Mutations in a minibinder against a Stage 0 sporulation protein A homolog

The binder covered a surface of the Eubacteriales Stage 0 sporulation protein A homolog formed by a largely nonpolar helix face and neighboring loops, with charged residues around the edge. Nothing was measured in the laboratory: all structures were predicted, and each effect was judged from the computed interface.

Target sequence: MALIIITDDEPMNLRMTEFLLCKNGYDNIIKARSGEECLSFAPEADLILMDVMMPSMDGLQTFHRLRETGLDTPVVFLTSSEDEETLTEIEATGSDMVSKPFSPEELIASVRKALGEE

Starting binder sequence: SSFSLSPDEQEDLLFTILQYLSIAREFAKKGYSLDKLRAKFARLLREVNGLSDDQIRYVLDKVAGFNIDSEASFEELMQSPEFKDFIDELEKRQ

Here is the predicted structure of the unmutated complex.
């Protein structure tokens, strides 16, 4: 069973995303409330769902630190940002992005793709 | 026009609403306009949740007053009197 980290500073967002994943058969989940927590769990994870807009260490900073540690864990960014600079930075990572608000199908399709389960 | 929403359809609708509320709260804190967000929300209500124009108008009118306990689980929100009343009123519209 794939281990998925959900990273978001808002507890309701973590619970919503967890509910959707569990409903679709992804029930091995770690909820991280900060980029720092995400990094501490990352060595064990098969996929990271990464909110971009977080205080202190945002999702892009977290991603760059993840790669600096040598981990190639797939990342899917979850973003409500329409800022062109932010969107360009996400694209430059080579990771998939899902724009919030999203449908259940959009999220699950990205998860399957990132896990190689197409 | 809508008929009774199945439990799965109610779950999907609550999911769409909670996403909107979470983002709207963040945008309000930052002083961002909600216009584009409300348009995206309306499109999801139509395309994903299958709501009619009258139902979408009802949701858009009521969503700001929807009182979400931030500590409640998704399942607890699904069973809440407030959400059940909201669904009952929504189903009366065509």
């Amino acid at each position: 069973m794939a281990l998925i980290i959900i990273t978001d500073d808002e507890p309701m967002n973590l619970r919503m995303t967890e509910f959707l994943l569990c409903k679709n058969g992804y029930d091995n989940i770690i909820k991280a409330r900060s980029g720092e927590e995400c990094l501490s769990f990352a060595p064990e994870a098969d996929l990271i769902l990464m909110d971009v807009m977080m205080p202190s260490m945002d999702g892009l900073q977290t991603f760059h630190r993840l790669r600096e540690t040598g981990l190639d864990t797939p990342v899917v960014f979850l973003t409500s940002s329409e800022d062109e600079e932010t969107l360009t930075e996400i694209e430059a990572t080579g990771s998939d992005m899902v724009s919030k608000p999203f449908s259940p199908e959009e999220l699950i399709a990205s998860v399957r793709k990132a896990l190689g389960e197409e | 026009s809508s008929f009774s929403l199945s439990p799965d359809e109610q779950e999907d609708l609550l999911f769409t609403i909670l996403q909107y509320l979470s983002i709207a709260r963040e945008f309000a804190k930052k002083g961002y306009s909600l216009d584009k967000l409300r348009a995206k929300f309306a499109r999801l209500l139509r395309e994903v949740n299958g709501l009619s124009d009258d139902q979408i108008r009802y949701v858009l009118d009521k969503v700001a007053g929807f009182n979400i306990d931030s500590e409640a689980s998704f399942e607890e929100l699904m069973q809440s009197p407030e959400f059940k009343d909201f669904i009952d009123e929504l189903e009366k519209r065509q």

Each candidate was made from the baseline, the best design up to that point, and compared with it. Initially, binder helix 1 lay across the site, helix 2 covered the region around target Pro101, and a loop and helix 4 reached target Arg15 and Phe19, respectively.

Per the model, tryptophan in place of Phe15 and alanine in place of Gln19, both in helix 1, probably lowered affinity. Tryptophan kept the packing against target Met16, Leu20, Phe102 and Pro104 and added Phe19. Alanine, however, could not replace the glutamine's hydrogen bond to the target Phe102 backbone, a plausible source of the loss.

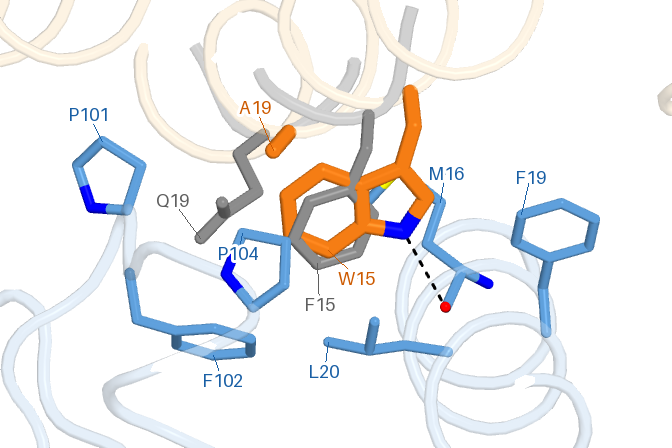
Tryptophan for Phe15 and alanine for Gln19 near target Met16 and Phe102, with old side chains gray, new ones orange and target residues blue. Each close-up shows one of several predicted models, with close polar atoms joined by dashes; the discussion ignores those that don't recur across predictions.

With phenylalanine in place of Tyr20 in helix 1 and methionine in place of Phe74 in helix 4, predicted affinity held steady. Position 20 had no stable target contact in either form. Methionine lay against target Phe19 as the ring had, suggesting that this contact did not require an aromatic residue. The baseline was unchanged.

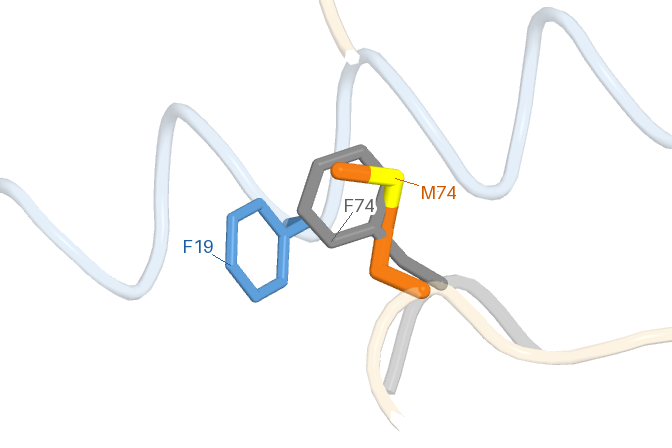
Methionine for Phe74 beside target Phe19.

Computationally, the candidate carrying asparagine in place of Gln19 and aspartate in place of Glu75 bound less well than the baseline. The shorter amide still hydrogen-bonded to the target Phe102 backbone but no longer packed against that residue. Position 75, in helix 4, made no lasting contact either way, so reduced reach at position 19 was the likelier cause.

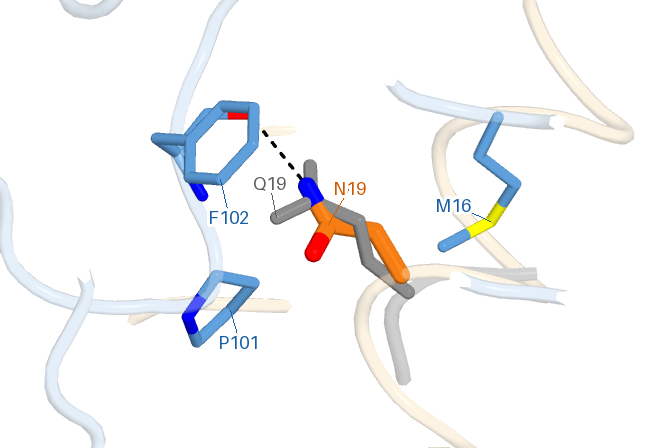
Asparagine for Gln19 near target Met16, Pro101 and Phe102.

According to the model, arginine in place of Glu71 and glutamate in place of Ala72 probably did not alter affinity. In this binder loop, position 71 lost a glancing contact with target Arg15, and position 72 lost its backbone hydrogen bond to the same residue. That bond appeared dispensable, and neither mutation was kept.

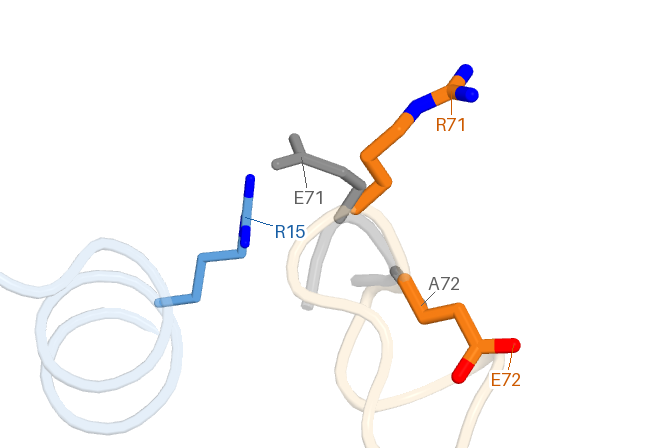
Arginine for Glu71 and glutamate for Ala72 near target Arg15.

When the binder received isoleucine in place of both Phe15 and Phe74, its predicted affinity rose. Position 15 gave up target Phe102 and Pro104 and settled against Met16, Phe19 and Leu20 on the target helix, while position 74 stayed on target Phe19. Compact, branched side chains may have fitted this nonpolar face better, although the two effects were not separated. This candidate became the baseline.

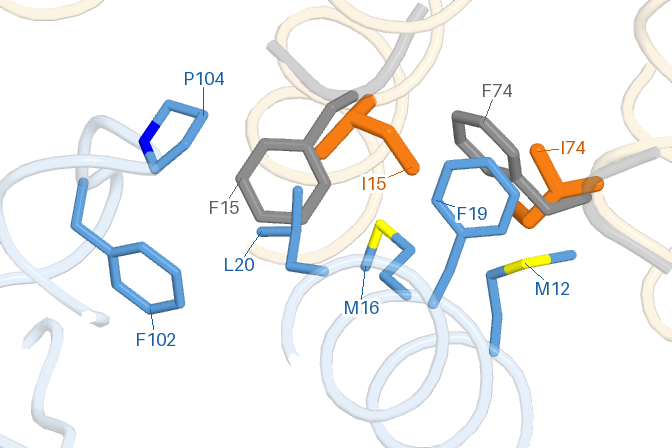
Isoleucine for Phe15 and Phe74 near target Met16, Phe19, Leu20 and Phe102.

In the calculations, a binder with lysine in place of Phe27 and tryptophan in place of Phe66 bound comparably to the baseline. On helix 1, the ring's packing against target Ser80 gave way to a hydrogen bond with that residue's backbone and a salt bridge to target Glu82, apparently an even exchange. Loop position 66 remained without a steady partner. Neither mutation was retained.

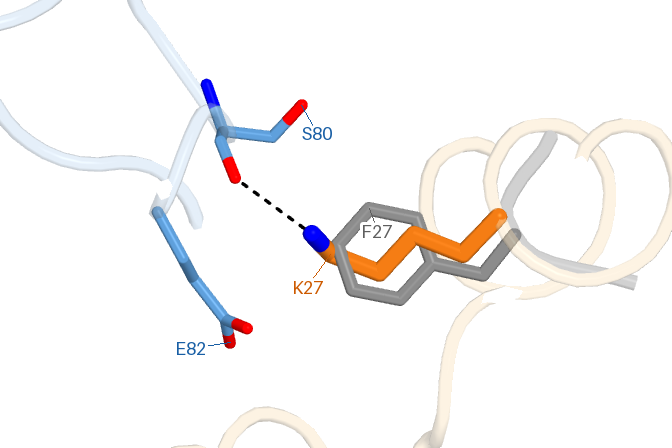
Lysine for Phe27 near target Ser80 and Glu82.

The model indicated that phenylalanine in place of Ile15 and alanine in place of Ser22, both in helix 1, probably weakened binding. The restored ring touched target Phe19 and Leu20 but not Met16, and alanine lacked the hydroxyl that had bonded to target Asn13. Binder Asp12 also lost its salt bridge to target Lys23. Either mutation could have been responsible.

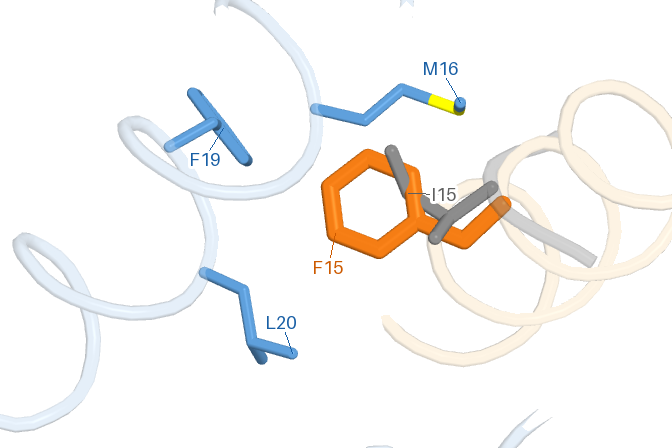
Phenylalanine for Ile15 near target Met16, Phe19 and Leu20.

Helix 2 was modified with tyrosine in place of Lys40 and glutamine in place of Val48, and predicted affinity fell sharply. Tyrosine still rested on target Pro101 but lacked the lysine's hydrogen bonds to target Ser99 and the Lys100 backbone. Glutamine lost the valine's contact with target Ser103. Together, the mutations probably loosened the hold of helix 2 along this stretch.

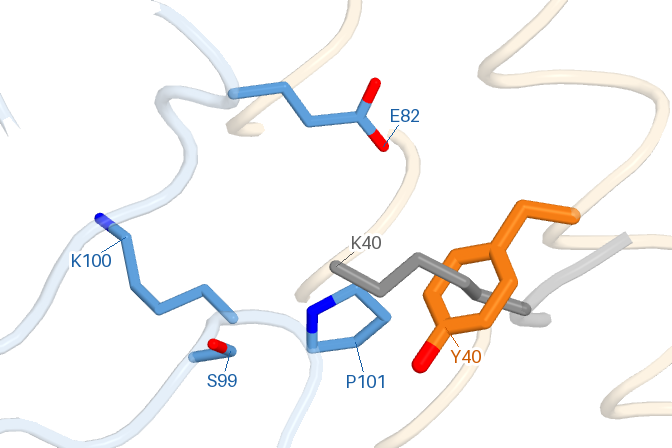
Tyrosine for Lys40 near target Ser99, Lys100 and Pro101.

As computed, the candidate with serine in place of Gln19 and glutamate in place of Lys36 bound less favorably than the baseline. Serine preserved the hydrogen bond to target Phe102 but lost contact with target Pro101. On helix 2, a salt bridge to target Glu82 became a close pairing of negative charges, so repulsion and reduced packing may both have contributed.

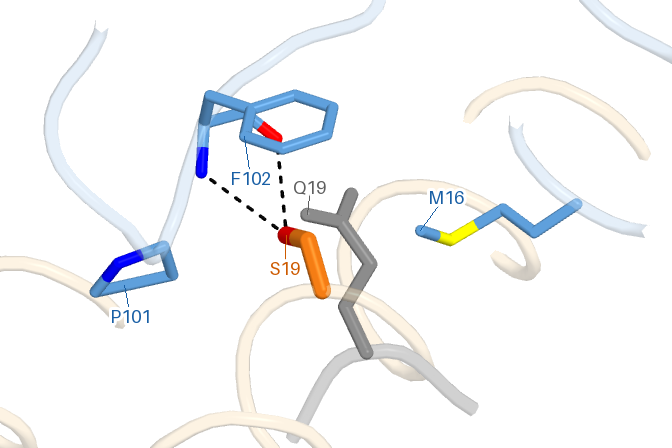
Serine for Gln19 near target Met16, Pro101 and Phe102.

Per the model, leucine in place of Ser22 and proline in place of Ser70 probably boosted affinity. Leucine traded the hydrogen bond to target Asn13 for packing against target Glu10 and Met12. Proline kept the loop's backbone hydrogen bond to target Arg15, and binder Ile74 now also reached target Met16. Greater nonpolar burial or a stiffer loop could explain the gain. Both mutations were carried forward.

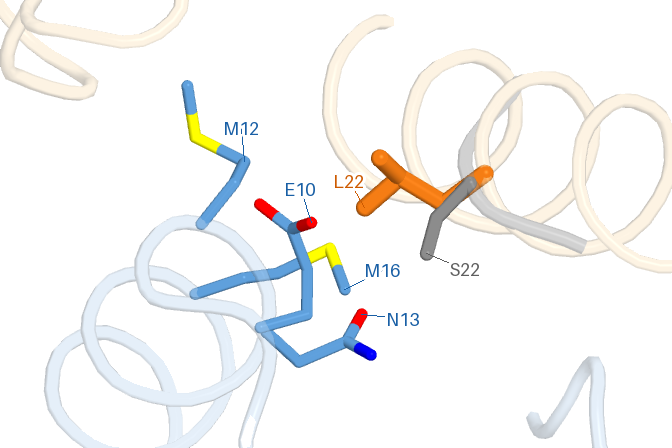
Leucine for Ser22 near target Glu10, Met12 and Asn13.

With tyrosine in place of Ile15 and isoleucine in place of Leu18 in helix 1, modelled affinity fell. Tyrosine met target Phe19 but left Met16 and Leu20, whereas position 18 kept target Met16 and added Met12. Binder Gln19 also lost target Met16, consistent with a bulky ring at position 15 disturbing the local fit.

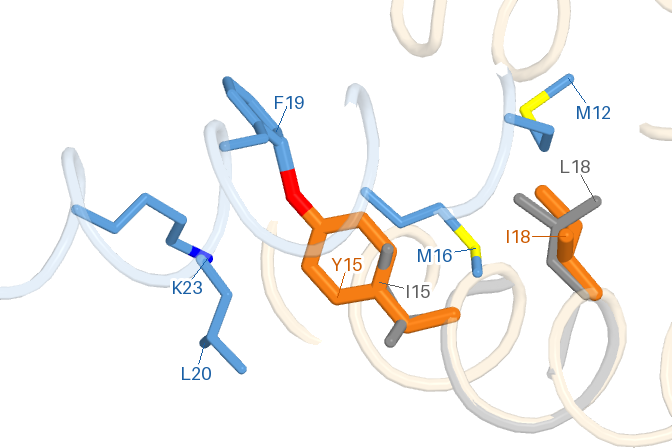
Tyrosine for Ile15 and isoleucine for Leu18 near target Met12, Met16, Phe19 and Leu20.

Computationally, the binder carrying glutamate in place of Gln19 and isoleucine in place of Leu44 compared unfavorably with the baseline. Glutamate reproduced the glutamine's contacts, and isoleucine, in helix 2, kept target Pro101 and added Phe102. The contacts did not explain the result, although partly burying a charge at position 19 might have been costly.

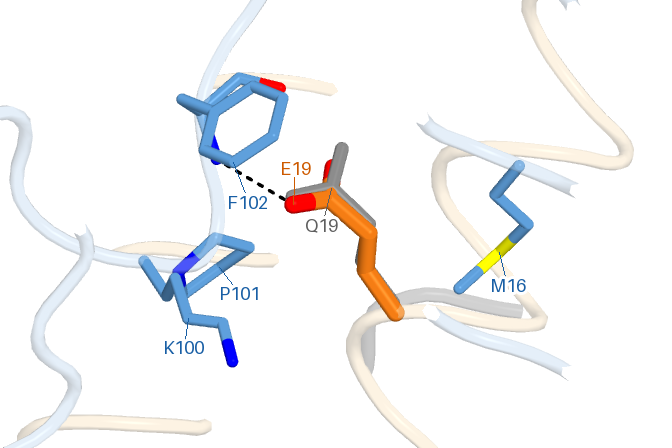
Glutamate for Gln19 near target Met16, Pro101 and Phe102.

By the model's estimate, histidine in place of Leu37 and glutamate in place of Leu44 probably lowered affinity greatly. Both helix 2 leucines had covered target Pro101, and neither replacement did. Histidine instead bonded to the target Ser80 backbone and touched Glu82, while glutamate sat near the like-charged target Glu106. Binder Lys40 also lost its bond to target Ser99. Polar side chains seemed poorly suited to covering the proline ring.

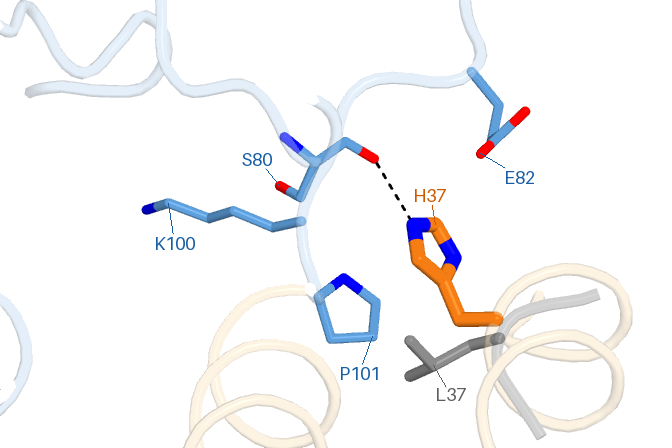
Histidine for Leu37 near target Ser80, Glu82 and Pro101.

After the binder was given arginine in place of Phe27 and leucine in place of Ile68, its expected affinity stayed about level. Like lysine earlier, arginine bonded to the target Ser80 backbone and paired with target Glu82, perhaps too close to solvent to gain much. Loop position 68 lost only a marginal contact with target Met12. The baseline stood.

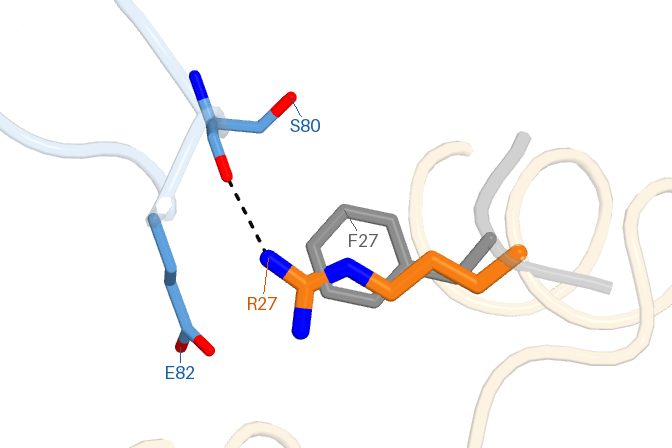
Arginine for Phe27 near target Ser80 and Glu82.

In the calculations, the candidate with serine in place of Asp8 and leucine in place of Thr16, both in helix 1, bound more favorably than the baseline. Where aspartate had only grazed target Lys23, serine hydrogen-bonded to it through both backbone and side chain. Leucine brushed target Pro101 and Phe102, whereas threonine had had no steady partner. Binder Asp12, Ile15 and Leu44 gained packing against target Pro104, Phe19 and Phe102, respectively, suggesting closer seating overall. Both mutations were kept.

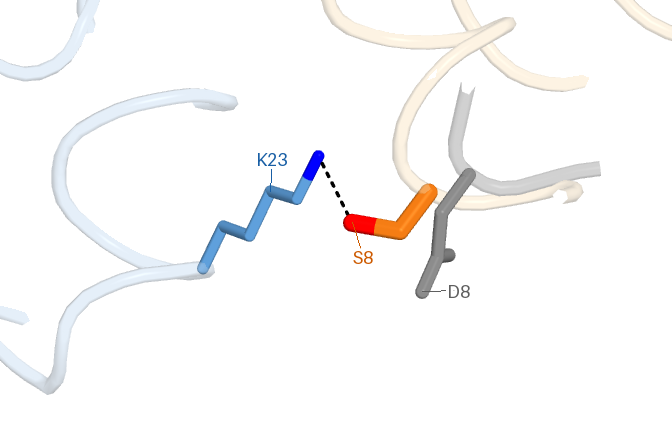
Serine for Asp8 beside target Lys23.

According to the model, glutamine in place of Asp12 and leucine in place of Asp69 probably reduced affinity. On helix 1, glutamine stayed against target Pro104 but lost the salt bridge to target Lys23, and the bonds from binder Ser8 to that lysine also disappeared. Loop position 69 only skimmed target Met12 in either form, so the disruption around the lysine was the likelier cause.

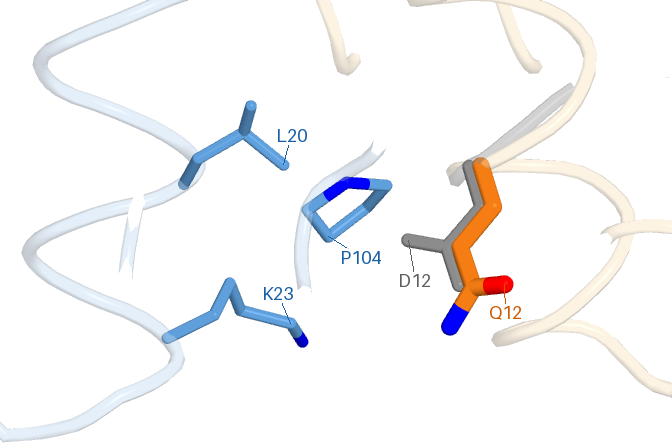
Glutamine for Asp12 near target Leu20, Lys23 and Pro104.

The best design overall carried Ser8, Ile15, Leu16, Leu22, Pro70 and Ile74. It was predicted to bind far better than the starting binder, and its interface was modelled with confidence.

Final binder sequence: SSFSLSPSEQEDLLILILQYLLIAREFAKKGYSLDKLRAKFARLLREVNGLSDDQIRYVLDKVAGFNIDPEASIEELMQSPEFKDFIDELEKRQ

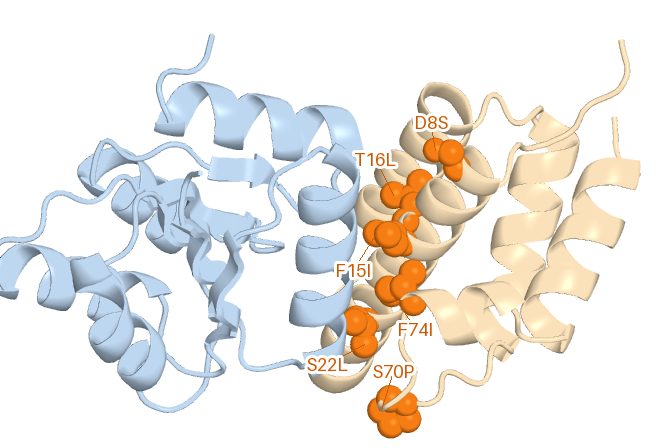
The final complex, with the target pale blue, the binder pale orange and side chains that differ from the start as orange spheres.

Because mutations came in pairs, preferences at single positions remained inferences. Against the target helix bearing Met12, Met16, Phe19 and Leu20, the predictions favored aliphatic binder side chains: isoleucine at 15 and 74 and leucine at 22. Around target Pro101, they favored leucines at binder positions 37 and 44 and valine at 48, with glutamine at 19 and lysine at 40 supplying hydrogen bonds to the target backbone. At the charged edge, they favored binder Ser8 and Asp12 beside target Lys23, and binder Lys36 beside target Glu82.

The predictions disfavored candidates with an aromatic ring at binder position 15, a shorter or charged residue at 19, a neutral amide at 12, or an acid facing target Glu82 or Glu106. Candidates that added a salt bridge from position 27 gained nothing. The largest predicted losses came when helix 2 gave up its nonpolar packing and hydrogen bonds around target Pro101, making that region the most important to preserve.